Client: The target is glucose-6-phosphate isomerase from Clostridia.

Target sequence: MILGKHFTLEASGLLTFAGGVLAPEPDIRRLADVLPVLYADVPPSDRPLYYMYRGVCLEKDRELYQQHDIRYDITVLLPGTIGKEYIKTVGHFHPLKPHSSETYPEYYEVLDGEAIYLLQKNNRSGEVEEIMAVEAKKGDKVFIPPAYGHVTINPGSQPLVMANLIESHFSSLYGPFREKRGAAYYYLEGEDGKGDFVKNTHYQNSVALKMVAAPNLSQPINIVKNKSLYEAFVAEPEAFKILK

Starting nanobody: EVQLVESGGGVVQPGGSLRLSCAASGFPLYGYEMYWYRQAAGIERELIASIFGETDKNYVDSVKGRFTISRDNSENTMYLQMNSLRAEDTGLYYCARLIESSVNPYRPISDLPYYWGQGTLVTVSS

Predicted complex (target, then binder):
Amino acid sequence: MILGKHFTLEASGLLTFAGGVLAPEPDIRRLADVLPVLYADVPPSDRPLYYMYRGVCLEKDRELYQQHDIRYDITVLLPGTIGKEYIKTVGHFHPLKPHSSETYPEYYEVLDGEAIYLLQKNNRSGEVEEIMAVEAKKGDKVFIPPAYGHVTINPGSQPLVMANLIESHFSSLYGPFREKRGAAYYYLEGEDGKGDFVKNTHYQNSVALKMVAAPNLSQPINIVKNKSLYEAFVAEPEAFKILK
Amino acid sequence: EVQLVESGGGVVQPGGSLRLSCAASGFPLYGYEMYWYRQAAGIERELIASIFGETDKNYVDSVKGRFTISRDNSENTMYLQMNSLRAEDTGLYYCARLIESSVNPYRPISDLPYYWGQGTLVTVSS
């Protein structure tokens, strides 16, 4: 999927898809849906924060995605803040794969704008074992390993357009982040308009946040640099077996 | 206190339709992942559908295209619209919500602890 060719971003943040693209109506996350994980205690409202198009493909590729039980989603996070906090996803963990000790992983890419992927691994008692902020820009790919929950933050002034490859049938687990009012850190706008990470005191540990740029992370799948995750999957779907 | 009460079960012929309801109290339904499970005689409970937010919905393959999960926030009620019913859909249907303090990604979702309703019986027979 290529922005400007297969779909376009409207001023509202909604997408318009070209002919030959199969896409559902978007899931809309509104302020009311995100309240349990926000830094600030603000009134609920119907203000949209992000749009999720779950299962986007070219019509010709539909059977390929179905045969492999893989889905390509496109998400648009609007820019701005709620109080001081940059707009972010609710965040979630993934369940175990059937008959396995590993949870489902996920692969993200940034199609336009900027992202911070906040990756958090908890121990079995629910305390933070590891927390990493991955900075990503257009063209960058970010793998979410097994056992990591994640929150995506839009730190920029433009809409973030991102996509993911994921196993198509599992349900996400939102409870761990809701129980703790979010991830281990919040990303807040400072007085200069620069972002700053602030600890979430609902967690009892002091694990330090690691900052990493996406290009400095090793990739579990060798993807040609100018190929989207969509193109890479269609060309070699077996390489993405790790997602299942 | 969290309470879930199912209703709408009954006897229906193959190809028929039923709409199940799950009335929730003690928490706002819209803020939680909600689940429908079913249990046929002699079999463990099977997850069949889930919902979070307005449109984040998932279904097992055996019901996809025939069953629709939905909610009404003003009534704090979740629904399961069941169309094109088959004999194998016969069973006791439960709505459920995870106990969040016990949620942990190292356990299968079907083994996590839930608040359960009492169930409503659906019988599909000619």

All structures and binding effects discussed here are computed, not measured.

Numbering sequentially along each chain, the binder's CDR3 Tyr106 hydrogen-bonds to the target's Asn122 backbone and rests against its Arg124. Suppose someone makes the swap p.Tyr106Trp. Is that an upgrade for binding?

Consultant: No, a predicted downgrade. This variant has no reliably modelled pose, so poor accommodation of the larger ring is only a guess. The starting design remains the template, meaning the best so far.

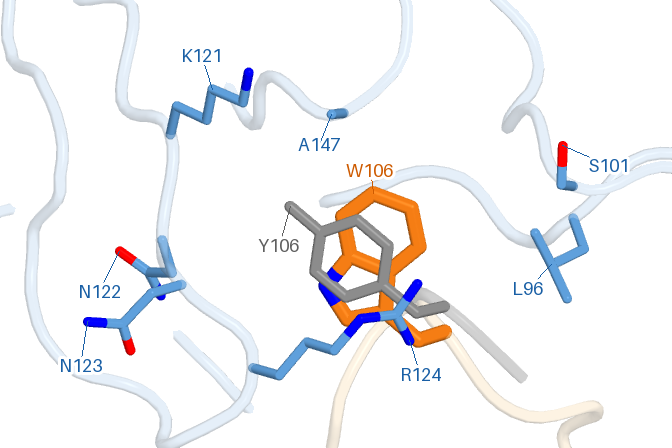
The swap p.Tyr106Trp, with the old side chain gray, the new one orange, and target residues including Asn122 and Arg124 blue. Here and below, any dashes link polar atoms that lie close in one sampled model; a bond that most other predictions lack is treated as absent in the text.

Client: Pro108 in CDR3 lies against target Leu96. Would you expect p.Pro108Phe to loosen the binder's hold?

Consultant: Yes, the predicted hold loosens. The new placement is too uncertain to interpret, though the loop may need proline's compact, rigid ring.

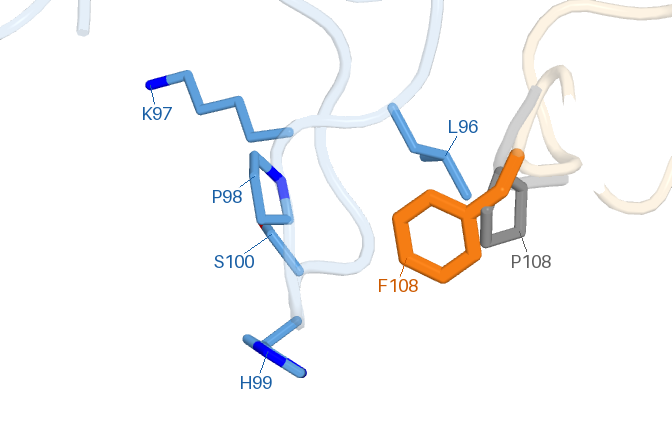
The swap p.Pro108Phe near target Leu96, Lys97 and Pro98.

Client: Tyr30 in CDR1 only grazes target Ala32. If p.Tyr30Arg is the only difference from the template, does binding remain the same?

Consultant: No, computed binding increases, and this variant becomes the template. Arginine settles against Ala32 and forms a salt bridge with Asp33 on the same target helix, which probably explains the gain. Elsewhere, binder Asn58 gains a hydrogen bond to the target's Phe170 backbone.

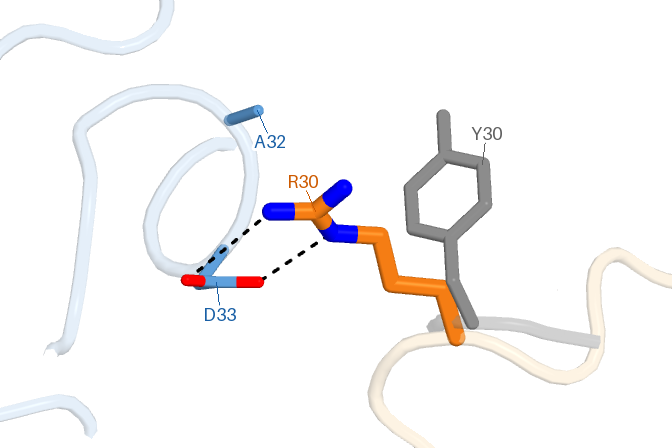
The swap p.Tyr30Arg beside target Ala32 and Asp33.

Client: Glu100 in CDR3 touches target Gly175 and Arg178, forming a salt bridge with the latter. Suppose someone introduces p.Glu100His. Is that an upgrade?

Consultant: No, it is modelled as a downgrade. No dependable pose emerges, but a mostly neutral histidine presumably cannot replace the charge pairing with Arg178.

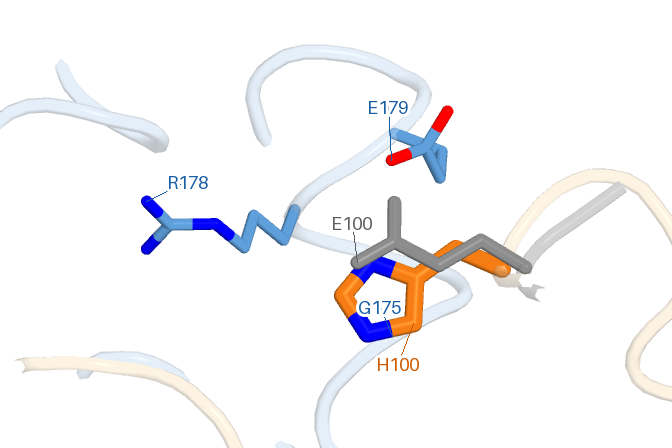
The swap p.Glu100His with target Gly175, Arg178 and Glu179.

Client: Arg107 in CDR3 just brushes target Leu96. Would you expect p.Arg107Glu to loosen the hold?

Consultant: No, it is predicted to tighten, and the swap joins the template. Glutamate only skims target Leu96 and Arg124, so direct contacts explain little. A negative charge plausibly suits the surroundings of Arg124 better than another positive one.

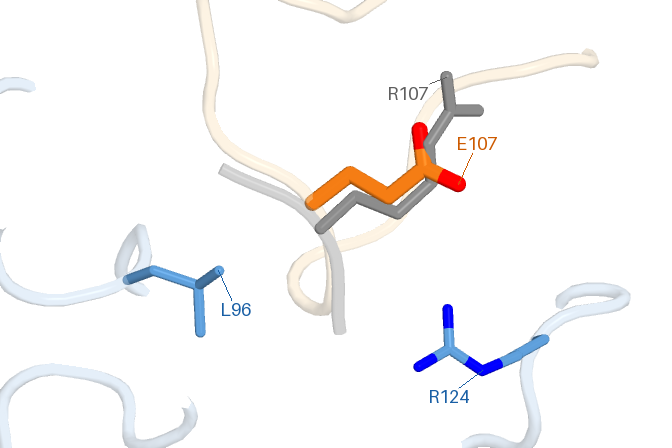
The swap p.Arg107Glu near target Leu96 and Arg124.

Client: Thr55 in CDR2 sits against Asp27 on a target strand. With p.Thr55Ser as the only difference, does binding stay the same?

Consultant: Yes, predicted binding is about the same, so the template keeps threonine. Serine retains the contact and hydrogen-bonds to Asp27 through both backbone and side chain. Both residues offer a hydroxyl, and threonine's methyl seems dispensable.

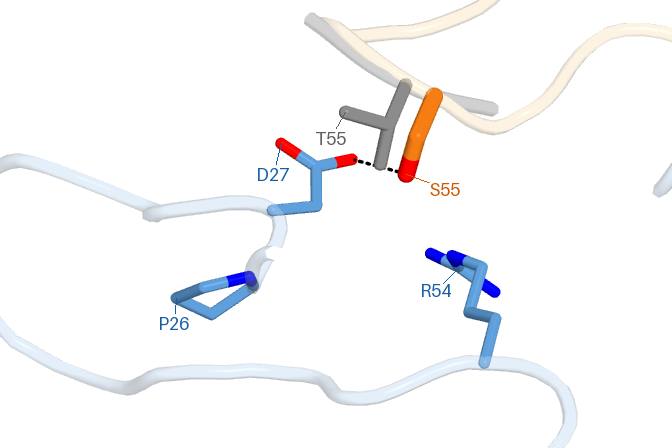
The swap p.Thr55Ser with target Pro26, Asp27 and Arg54.

Client: The backbone of CDR1 Gly31 hydrogen-bonds to target Arg178. Suppose p.Gly31Ala goes in. Is that an upgrade?

Consultant: No, a computed downgrade. The hydrogen bond survives, leaving the loss unexplained by contacts. Perhaps the loop favors a backbone shape that glycine adopts more easily.

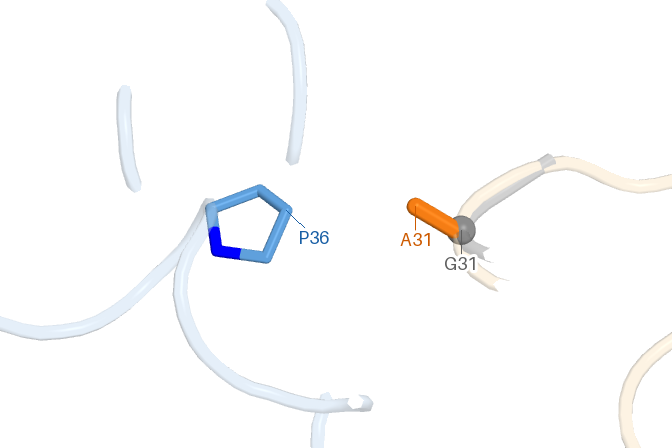
The swap p.Gly31Ala near target Pro36.

Client: Binder Tyr106 still meets the target's Asn122 backbone and Arg124. Would you expect p.Tyr106Gly to loosen the hold?

Consultant: Yes, the modelled hold loosens greatly. Glycine loses both contacts and scarcely reaches target Leu96. Since tryptophan also falls short, this target loop appears to favor tyrosine's particular combination of ring size and hydroxyl.

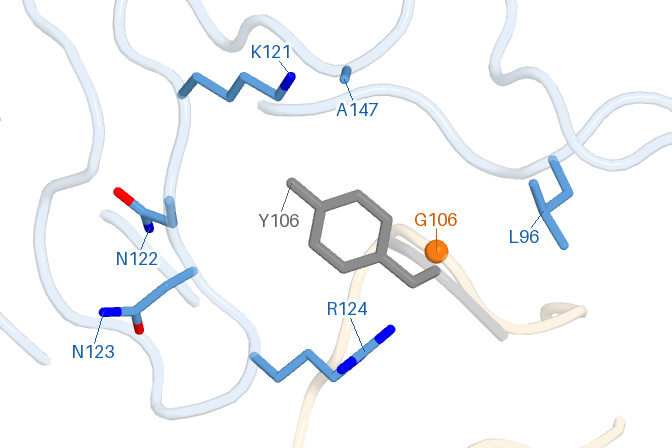
The swap p.Tyr106Gly with target Leu96, Asn122 and Arg124.

Client: Binder Arg30 touches target Ala32 and pairs with Asp33, but also lies near the target's own positively charged Arg30. If p.Arg30Tyr is the only change, does binding remain the same?

Consultant: No, predicted binding decreases, so arginine stays. The restored tyrosine makes only glancing contact with Ala32, suggesting that the salt bridge outweighs any repulsion between the arginines.

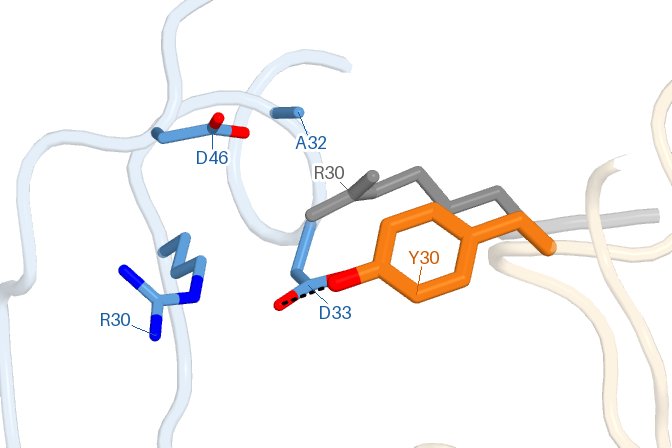
The swap p.Arg30Tyr near the target's Arg30, Ala32 and Asp33.

Client: Asp56 in CDR2 lies against target Arg54, forms a salt bridge with it, and hydrogen-bonds to target Tyr174. Suppose someone makes p.Asp56Trp. Is that an upgrade?

Consultant: No, a large predicted downgrade. Tryptophan leans on target Arg54 and Arg71, but both polar interactions vanish. Bulk is apparently a poor substitute for a small acid at this basic patch.

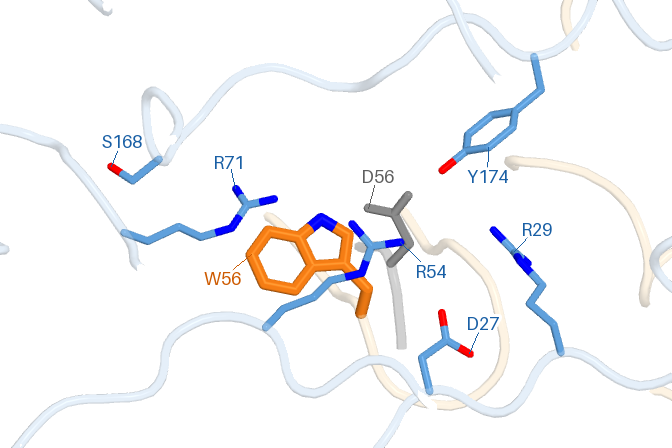
The swap p.Asp56Trp among target Arg54, Arg71 and Tyr174.

Client: Pro105 in CDR3 rests on target Phe93. Would you expect p.Pro105Gln to loosen the hold?

Consultant: No, the computed hold is essentially unchanged, and proline stays. Glutamine touches target Phe93 and Thr103 and hydrogen-bonds to the Ala147 backbone, while binder Tyr106 gains contact with target Asn123. The cost of ordering a flexible polar chain and stripping its water may cancel those gains.

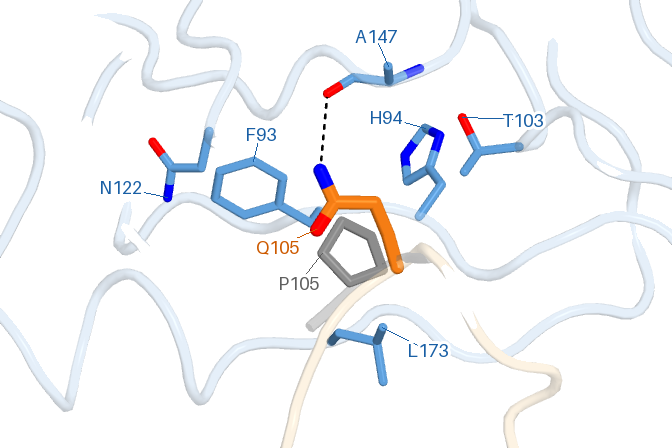
The swap p.Pro105Gln with target Phe93, Thr103 and Ala147.

Client: Binder Glu100 pairs with target Arg178 while sitting near the negatively charged Glu179. With p.Glu100Asp as the only difference, does binding remain the same?

Consultant: No, predicted binding increases greatly, making this variant the template. Aspartate keeps the salt bridge and fits against target Gly175, although Glu179 remains close. Given the histidine result, the charge likely matters, and a shorter chain may present it more snugly to this helix.

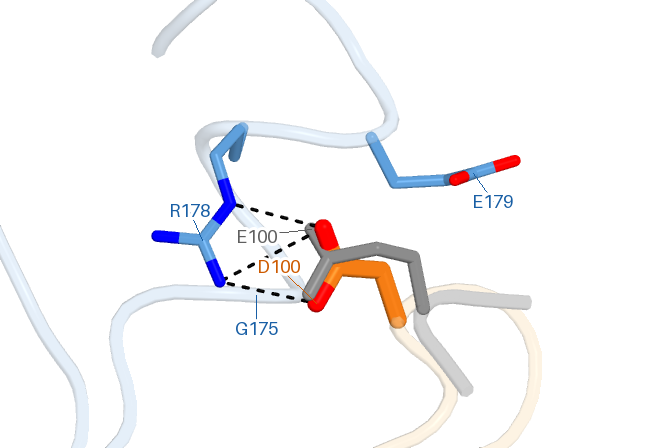
The swap p.Glu100Asp beside target Gly175, Arg178 and Glu179.

Client: Asn58 in CDR2 hydrogen-bonds to target Ser171 and the Phe170 backbone. Suppose p.Asn58His goes in. Is that an upgrade?

Consultant: No, more of a wash in the predictions, so asparagine stays. Histidine keeps the backbone bond and lies against both residues, which may offset the lost hydrogen bond to Ser171.

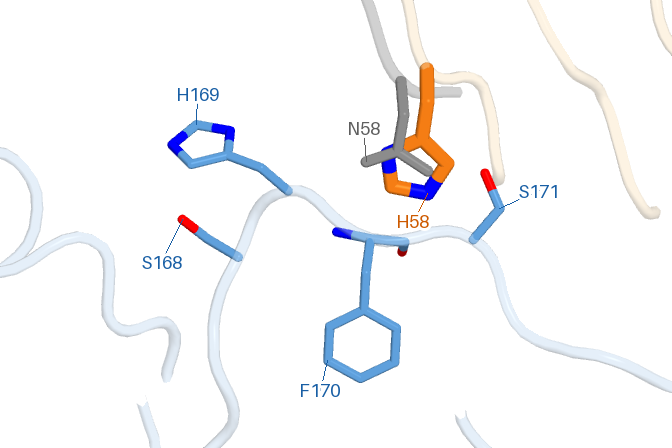
The swap p.Asn58His beside target Phe170 and Ser171.

Client: Binder Pro105 still contacts target Phe93. Would you expect p.Pro105Phe to loosen the hold?

Consultant: Yes, it is predicted to loosen. Phenylalanine reaches target Phe93, Leu173 and Pro176, so the contacts do not explain the loss. Because glutamine is tolerated, the bulky ring is a likelier cause than the absence of proline.

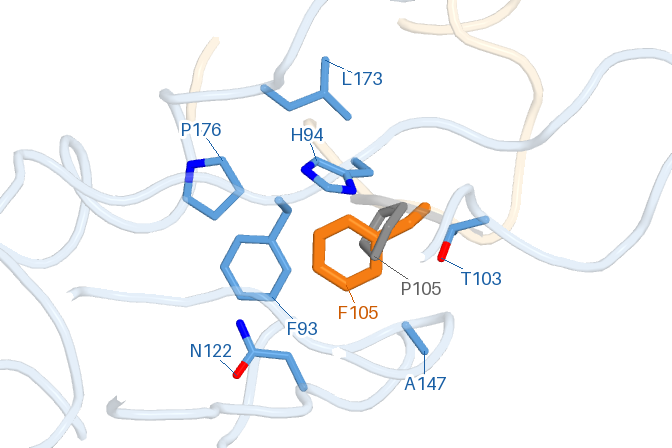
The swap p.Pro105Phe with target Phe93, Leu173 and Pro176.

Client: Which design comes out best overall?

Consultant: The one carrying p.Tyr30Arg, p.Arg107Glu and p.Glu100Asp, which is predicted to bind far better than the start. Its interface is modelled with confidence, and there binder Glu107 forms a salt bridge with target Arg124.

Final sequence: EVQLVESGGGVVQPGGSLRLSCAASGFPLRGYEMYWYRQAAGIERELIASIFGETDKNYVDSVKGRFTISRDNSENTMYLQMNSLRAEDTGLYYCARLIDSSVNPYEPISDLPYYWGQGTLVTVSS

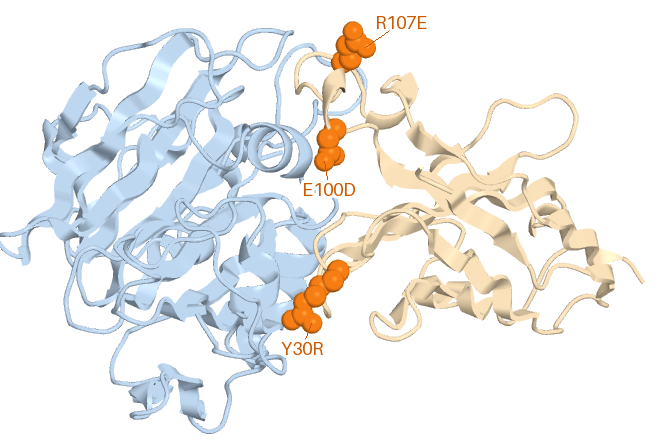
The whole final complex, with the target pale blue, the binder pale orange, and side chains that differ from the start as orange spheres.

Client: What does this target want from a binder?

Consultant: The predictions favor matched charges: arginine at binder position 30 for target Asp33, glutamate at 107 for target Arg124, and a short acid at 100 for target Arg178. They strongly favor keeping binder Asp56 beside target Arg54 and binder Tyr106 against the target's Asn122 loop.

Binder Tyr32, Glu33, Phe52, Val103 and Ile109 also line the modelled interface, mostly along the target stretch from Leu173 to Arg178, though no variant tests them. Serine at binder position 55, histidine at 58 and glutamine at 105 are tolerated without predicted gain. The predictions favor retaining binder Gly31 and avoiding tryptophan at 56 or 106 and phenylalanine at 105 or 108, even where a bigger ring touches more of the target.